# Side-chain swaps in an antibody against ribosomal protein eL27

The target is eL27, a protein of the large ribosomal subunit in jawed vertebrates.

Target sequence: MGKFMKPGKVVLVLAGRYAGRKGVIVKNIDDGTSDRPYSHALVAGIDRYPRKVTARMGKKKVAKRSKIKSFVKVYNYNHLMPTRYSVDIPLDKTVVNKDVFRDPALKRKARREAKVKFEERYKTGKNKWFFQKLRL

Starting antibody Fv: VH: QVQLVQSGAEVKKPGSSVKVSCKASGGRFLLSYIHWVRQAPGQGLEWIGRILPLLGSTNYNQKFKGRATITADKSTSTAYMELSSLRSEDTAVYYCARLDTKGGSIFAYWGQGTLVTVSS VL: QIQLTQSPSSLSASVGDRVTITCSASSSVGYIYWYQQKPGKAPKAWIYYTKNLESGVPSRFSGSGSGTDYTLTISSLQPEDFATYYCQQERSFPWTFGGGTKVEIK

The target site combines a nonpolar patch (Leu12, Leu14, Ala19, Met81, Leu136) with polar Asn76 and Asn78 and a loop bearing Pro37 and Tyr38. Numbering is sequential along each chain, and antibody residues are marked heavy-chain or light-chain. Each design is compared with the parent sequence, the best so far. All structures and outcomes here are computed predictions, untested by experiment.

1. Does heavy-chain Leu31→Ile + Ile106→Ser with light-chain Tyr31→Phe + Phe93→Ile make a better binder? No, it is predicted to make a worse one. Heavy-chain Ile31 keeps target Ala19 and Gly20 but loses the leucine's contacts with Leu12, Leu14 and Leu136, while light-chain Ile93 gives up target Met1. Reduced nonpolar packing may be the cost, though no swap is isolated.

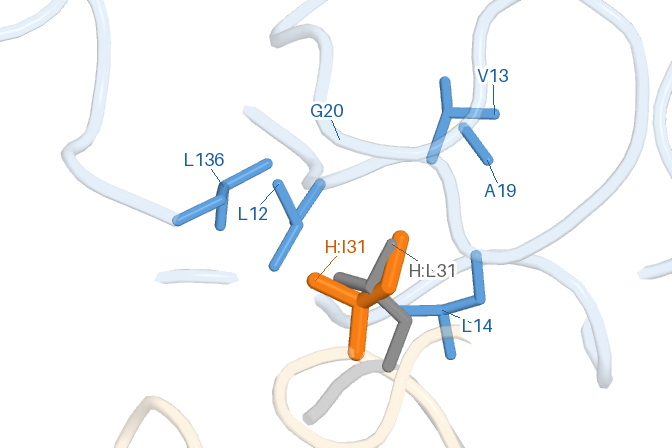
Heavy-chain Leu31→Ile, with the old side chain gray, the new one orange and target residues, including Leu12, Leu14 and Ala19, blue. In every panel, a dashed line is a polar contact in that particular model; some don't hold up in repeat predictions, and the text doesn't count them.

2. What happens to binding with heavy-chain Gly104→Phe + light-chain Glu90→Asn? It is predicted to improve, and this becomes the parent sequence. Heavy-chain position 104, previously unengaged, gains a backbone hydrogen bond to target Asn78, which light-chain Asn90 bonds to as the glutamate did. New bonds also join light-chain Tyr33 to target Asn78 and heavy-chain Gly103 to target His79. This richer polar network plausibly outweighs some lost packing.

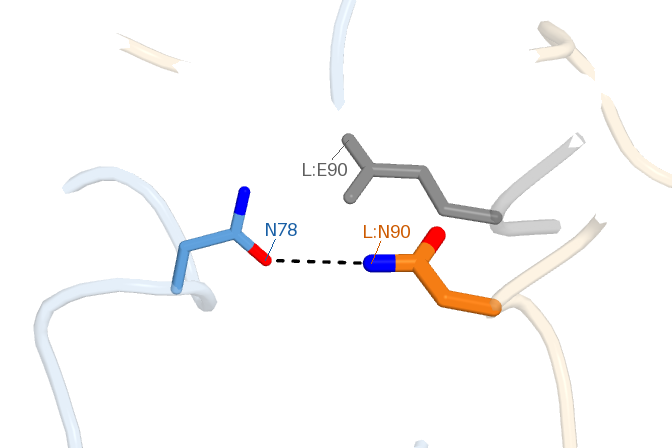
Light-chain Glu90→Asn beside target Asn78.

3. Would weaker binding be expected from heavy-chain Arg28→Ile + Tyr33→Phe with light-chain Tyr31→Ser? Yes, predicted binding is far weaker. Heavy-chain Phe33 still lies against target Leu14 and Met81, and light-chain Ser31 trades packing on target Tyr38 for bonds to the Pro37 backbone. However, light-chain Tyr33 and Asn90 both lose their bonds to target Asn78, which may contribute.

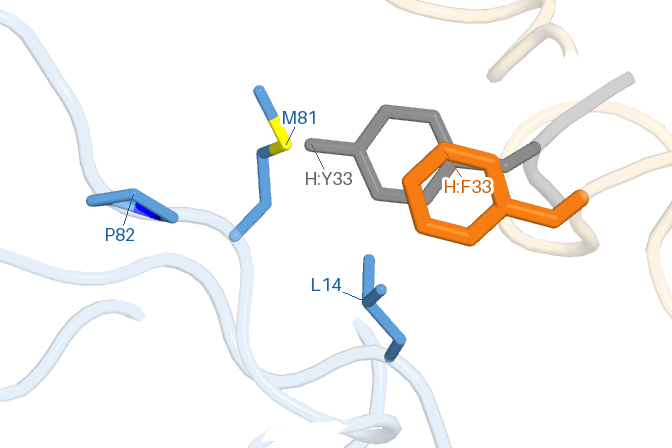
Heavy-chain Tyr33→Phe with target Leu14, Met81 and Pro82.

4. Does heavy-chain Ser57→Met + light-chain Tyr49→Leu improve the binder? No, the prediction is far worse. Heavy-chain Met57 gains packing against target Met81. Light-chain Leu49 still meets target Tyr38 but has no hydroxyl to bond with Asn76. The pose shifts and two bonds to target Asn78 disappear, suggesting that the extra packing cannot repay the polar losses.

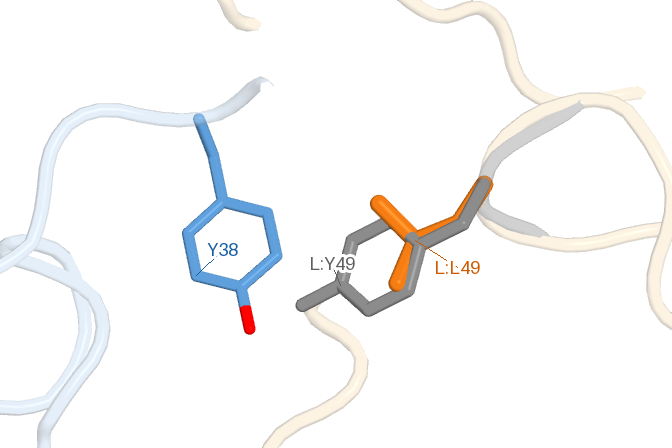
Light-chain Tyr49→Leu near target Tyr38, with the old binder laid onto the new pose.

5. How does binding respond to heavy-chain Leu55→Phe with light-chain Glu54→Ala + Arg91→Lys? It is expected to deteriorate sharply. Heavy-chain Phe55 reaches target Leu12 as well as Met81, but light-chain Lys91 loses the arginine's salt bridge to target Asp31 and backbone bond to Met1. Bonds to target Asn78 and His79 also vanish elsewhere, so the cause may be shared.

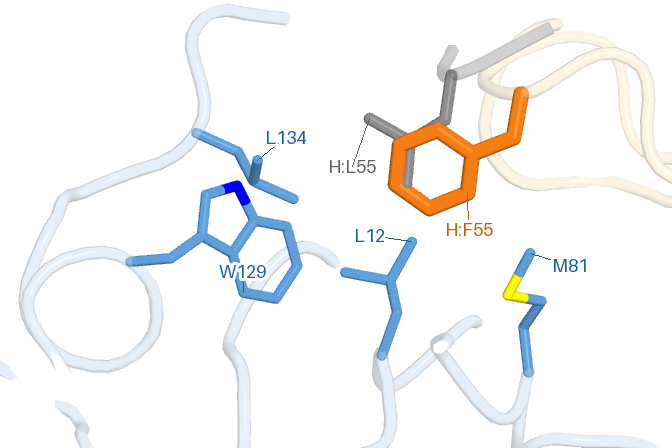
Heavy-chain Leu55→Phe among target Leu12, Met81, Trp129 and Leu134.

6. Is heavy-chain Arg28→Ile + Thr101→Gln with light-chain Arg91→Tyr + Trp95→Phe expected to weaken binding? No, comparable binding is predicted, and the parent sequence stays. Light-chain Tyr91 replaces the salt bridge to target Asp31 with a hydrogen bond and leans on Asp30. Heavy-chain Gln101 bonds to the target's Leu14 backbone, where threonine bonded to His79. These exchanges may roughly cancel.

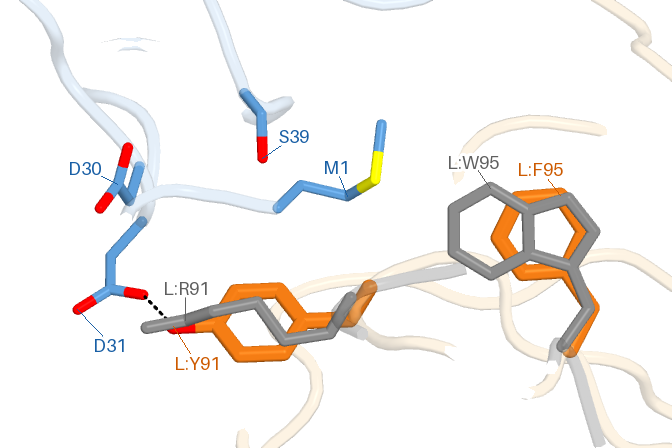
Light-chain Arg91→Tyr + Trp95→Phe with target Met1, Asp30 and Asp31.

7. Does heavy-chain Leu31→Ile + Tyr33→Phe with light-chain Tyr31→Ser make a better binder? Yes, it is predicted to, and all three swaps carry forward. Both heavy-chain positions keep their nonpolar partners, while light-chain Ser31 again leaves target Tyr38 for the Pro37 backbone. Heavy-chain Arg28 and Thr101 gain bonds to the target's Gly16 backbone. Unlike design 3, which shares two swaps, this one keeps heavy-chain Arg28 and the bond from light-chain Asn90 to target Asn78, possibly explaining the contrast.

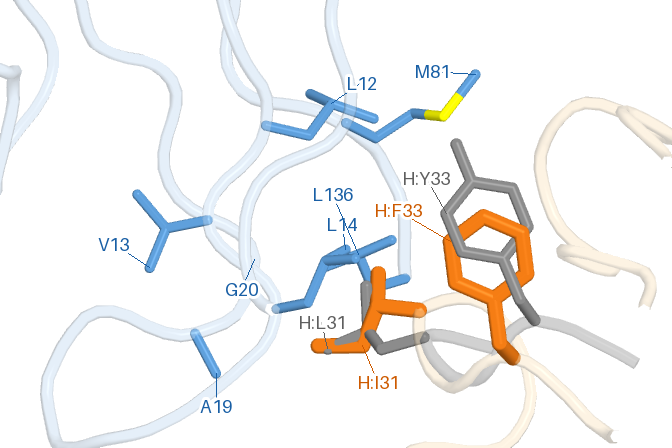
Heavy-chain Leu31→Ile + Tyr33→Phe with target Leu14, Ala19, Met81 and Leu136.

8. What happens to binding with heavy-chain Arg28→Tyr + Leu54→His + Ser57→Asp? Predicted binding falls steeply. Heavy-chain Tyr28 loses the arginine's bond to target Gly16. Heavy-chain His54 takes over the contact with target Leu136, and heavy-chain Asp57 presses on target Met81, which serine only grazed. Placing polar or charged groups against these greasy residues probably adds a penalty for shedding water.

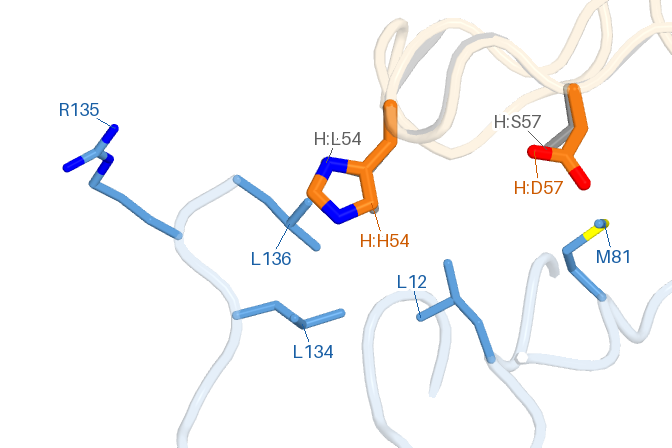
Heavy-chain Leu54→His + Ser57→Asp near target Met81 and Leu136.

9. Would weaker binding be expected from heavy-chain Leu55→Phe + Lys102→Arg with light-chain Glu54→Ala + Arg91→Lys? No, better binding is predicted, making this the parent sequence. The larger heavy-chain Phe55 adds target Leu12 to its Met81 contact, perhaps offsetting the lost salt bridge to target Asp31. Heavy-chain Arg102 only brushes the target, and light-chain Ala54 makes no lasting contact. Three of these swaps fare badly in design 5, so the changed background or the added arginine seems to matter.

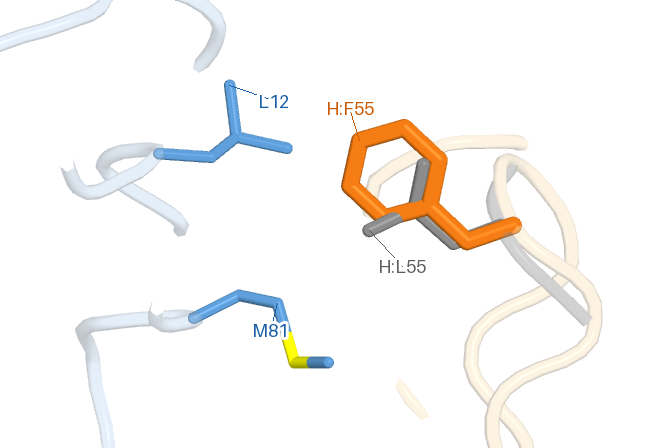
Heavy-chain Leu55→Phe with target Leu12 and Met81.

10. Does heavy-chain Ile31→Tyr + Ser105→His with light-chain Tyr33→Ser improve the binder? No, it is predicted to be far worse. In the parent sequence, heavy-chain Ile31 rests on target Ala19 and Leu136, and heavy-chain Ser105 bonds to target Asn78 and His79. Bulky rings might crowd these spots, but the variant cannot be placed reliably, so its contacts are unknown.

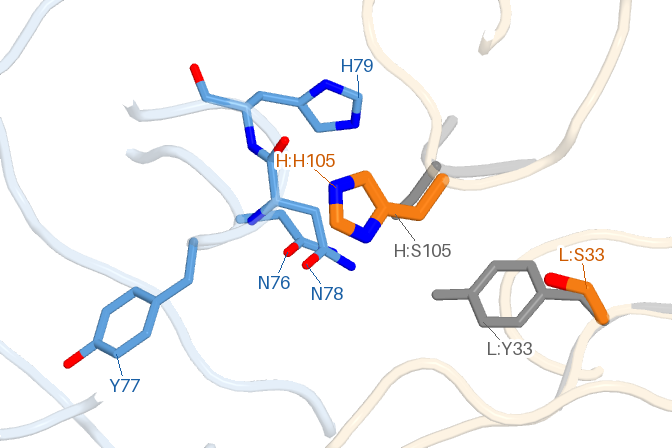
Heavy-chain Ser105→His + light-chain Tyr33→Ser, laid onto the earlier pose, near target Asn76, Asn78 and His79.

11. What does heavy-chain Phe33→Met + light-chain Gly30→Leu do to binding? It is predicted to stay level, and neither swap is kept. Heavy-chain Met33 holds target Met81 but loses Leu14, while light-chain Leu30 adds packing on target Asp31 and Tyr38 that glycine lacked. Gain and loss may balance.

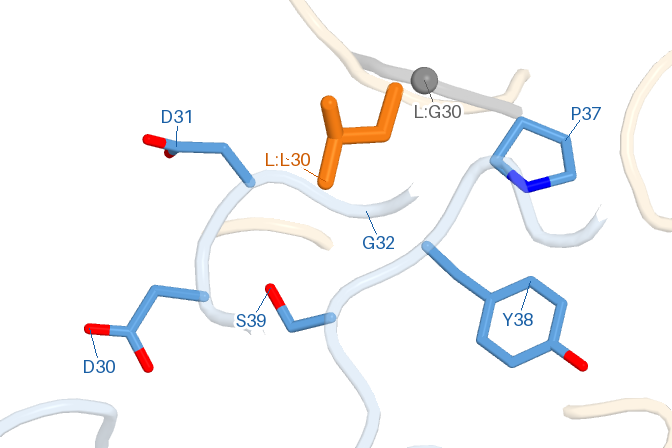
Light-chain Gly30→Leu beside target Asp31, Pro37 and Tyr38.

12. Would heavy-chain Phe33→Met with light-chain Gly30→Leu + Ile32→Val be predicted to bind less well than the parent sequence? No, similar binding is expected, and the parent sequence stays. Light-chain Leu30 again meets target Asp31 and Tyr38, while heavy-chain Met33 only skims the phenylalanine's former partners. Light-chain position 32 has no stable target contact in either form, consistent with its swap adding little.

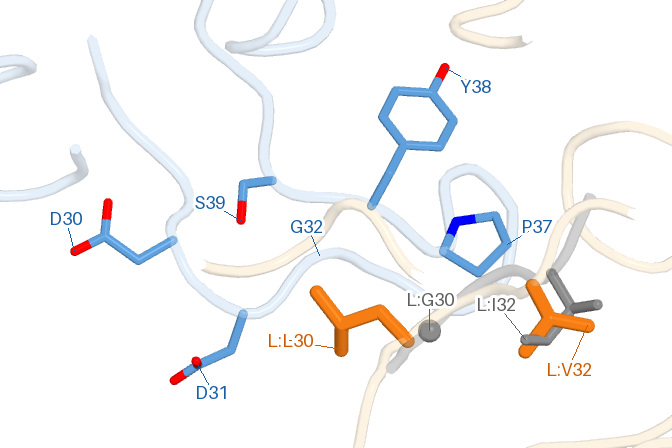
Light-chain Gly30→Leu + Ile32→Val with target Asp31, Pro37 and Tyr38.

13. Does heavy-chain Phe33→Tyr + light-chain Tyr33→Asn make a better binder? No, a worse one is predicted. Heavy-chain Tyr33 keeps target Leu14 but loses Met81, and light-chain Asn33 loses a glancing contact with target Asn76. Elsewhere, packing on target Leu12 and bonds to Asn78 and His79 are lost, suggesting that both nonpolar and polar regions are disturbed.

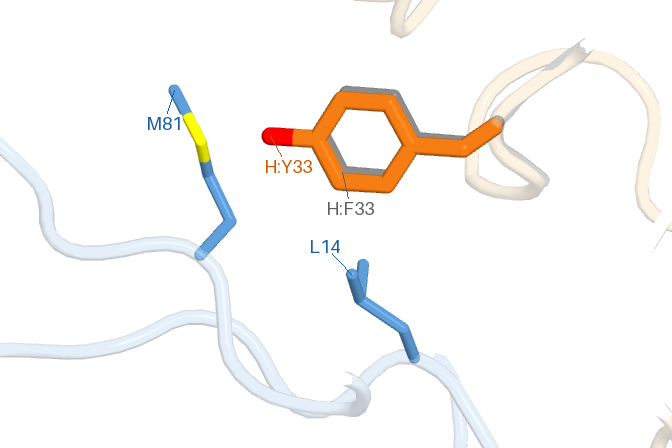
Heavy-chain Phe33→Tyr with target Leu14 and Met81.

14. What happens to binding with light-chain Tyr49→Arg + Phe93→Tyr? It is expected to deteriorate. Light-chain Tyr93 preserves the contact with target Met1. Light-chain Arg49 still lies on target Tyr38 but lacks the bond to Asn76, and light-chain Asn90 loses a bond to target Asn78. As in design 4, the likely lesson is that tyrosine supplies both a ring and a well-placed hydroxyl.

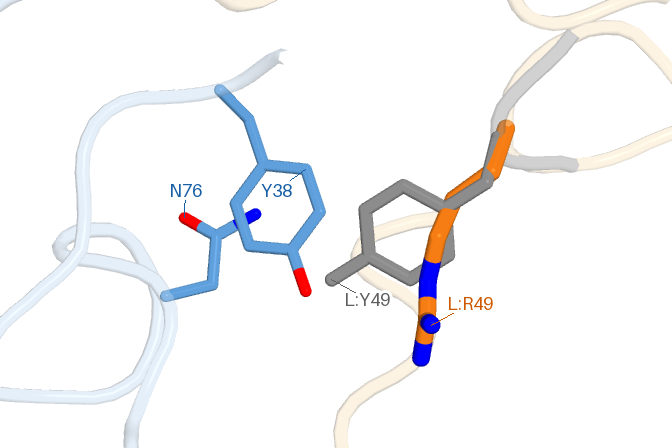
Light-chain Tyr49→Arg beside target Tyr38 and Asn76.

Design 9 is the best overall, with a confidently modelled interface and far better predicted binding than the start. It carries heavy-chain Leu31→Ile + Tyr33→Phe + Leu55→Phe + Lys102→Arg + Gly104→Phe and light-chain Tyr31→Ser + Glu54→Ala + Glu90→Asn + Arg91→Lys.

Final sequence: VH: QVQLVQSGAEVKKPGSSVKVSCKASGGRFLISFIHWVRQAPGQGLEWIGRILPLFGSTNYNQKFKGRATITADKSTSTAYMELSSLRSEDTAVYYCARLDTRGFSIFAYWGQGTLVTVSS VL: QIQLTQSPSSLSASVGDRVTITCSASSSVGSIYWYQQKPGKAPKAWIYYTKNLASGVPSRFSGSGSGTDYTLTISSLQPEDFATYYCQQNKSFPWTFGGGTKVEIK

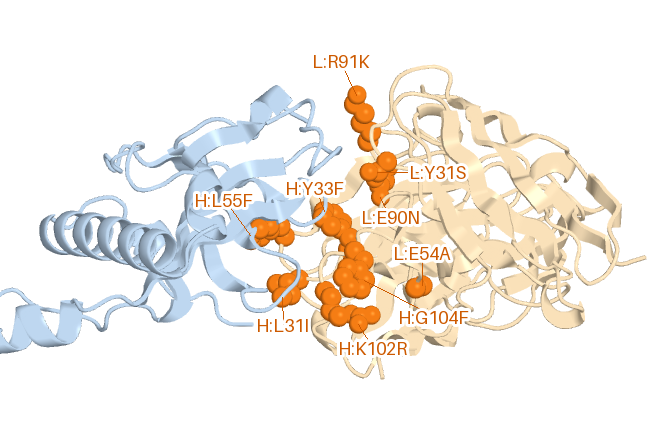
The final complex, with the target pale blue, the binder pale orange and side chains that differ from the start as orange spheres.

For this target, the predictions favor nonpolar side chains over the Leu12, Leu14, Ala19, Met81 and Leu136 patch, supplied by heavy-chain Leu30, Ile31, Phe33, Leu52, Leu54 and Phe55. Around target Asn78 and His79 they favor compact hydrogen-bonding partners, heavy-chain Ser105 and light-chain Asn90. Light-chain Tyr49 spans target Tyr38 and Asn76, light-chain Phe93 covers target Met1, and heavy-chain Thr101 and light-chain Ser31 bond to the target's backbone.

The predictions disfavor designs that put polar groups against the nonpolar patch, replace light-chain Tyr49, add rings at heavy-chain positions 31 and 105, or break the bond from light-chain Asn90 to target Asn78. Because the swaps come in groups, these preferences are inferences that can change with the surrounding sequence.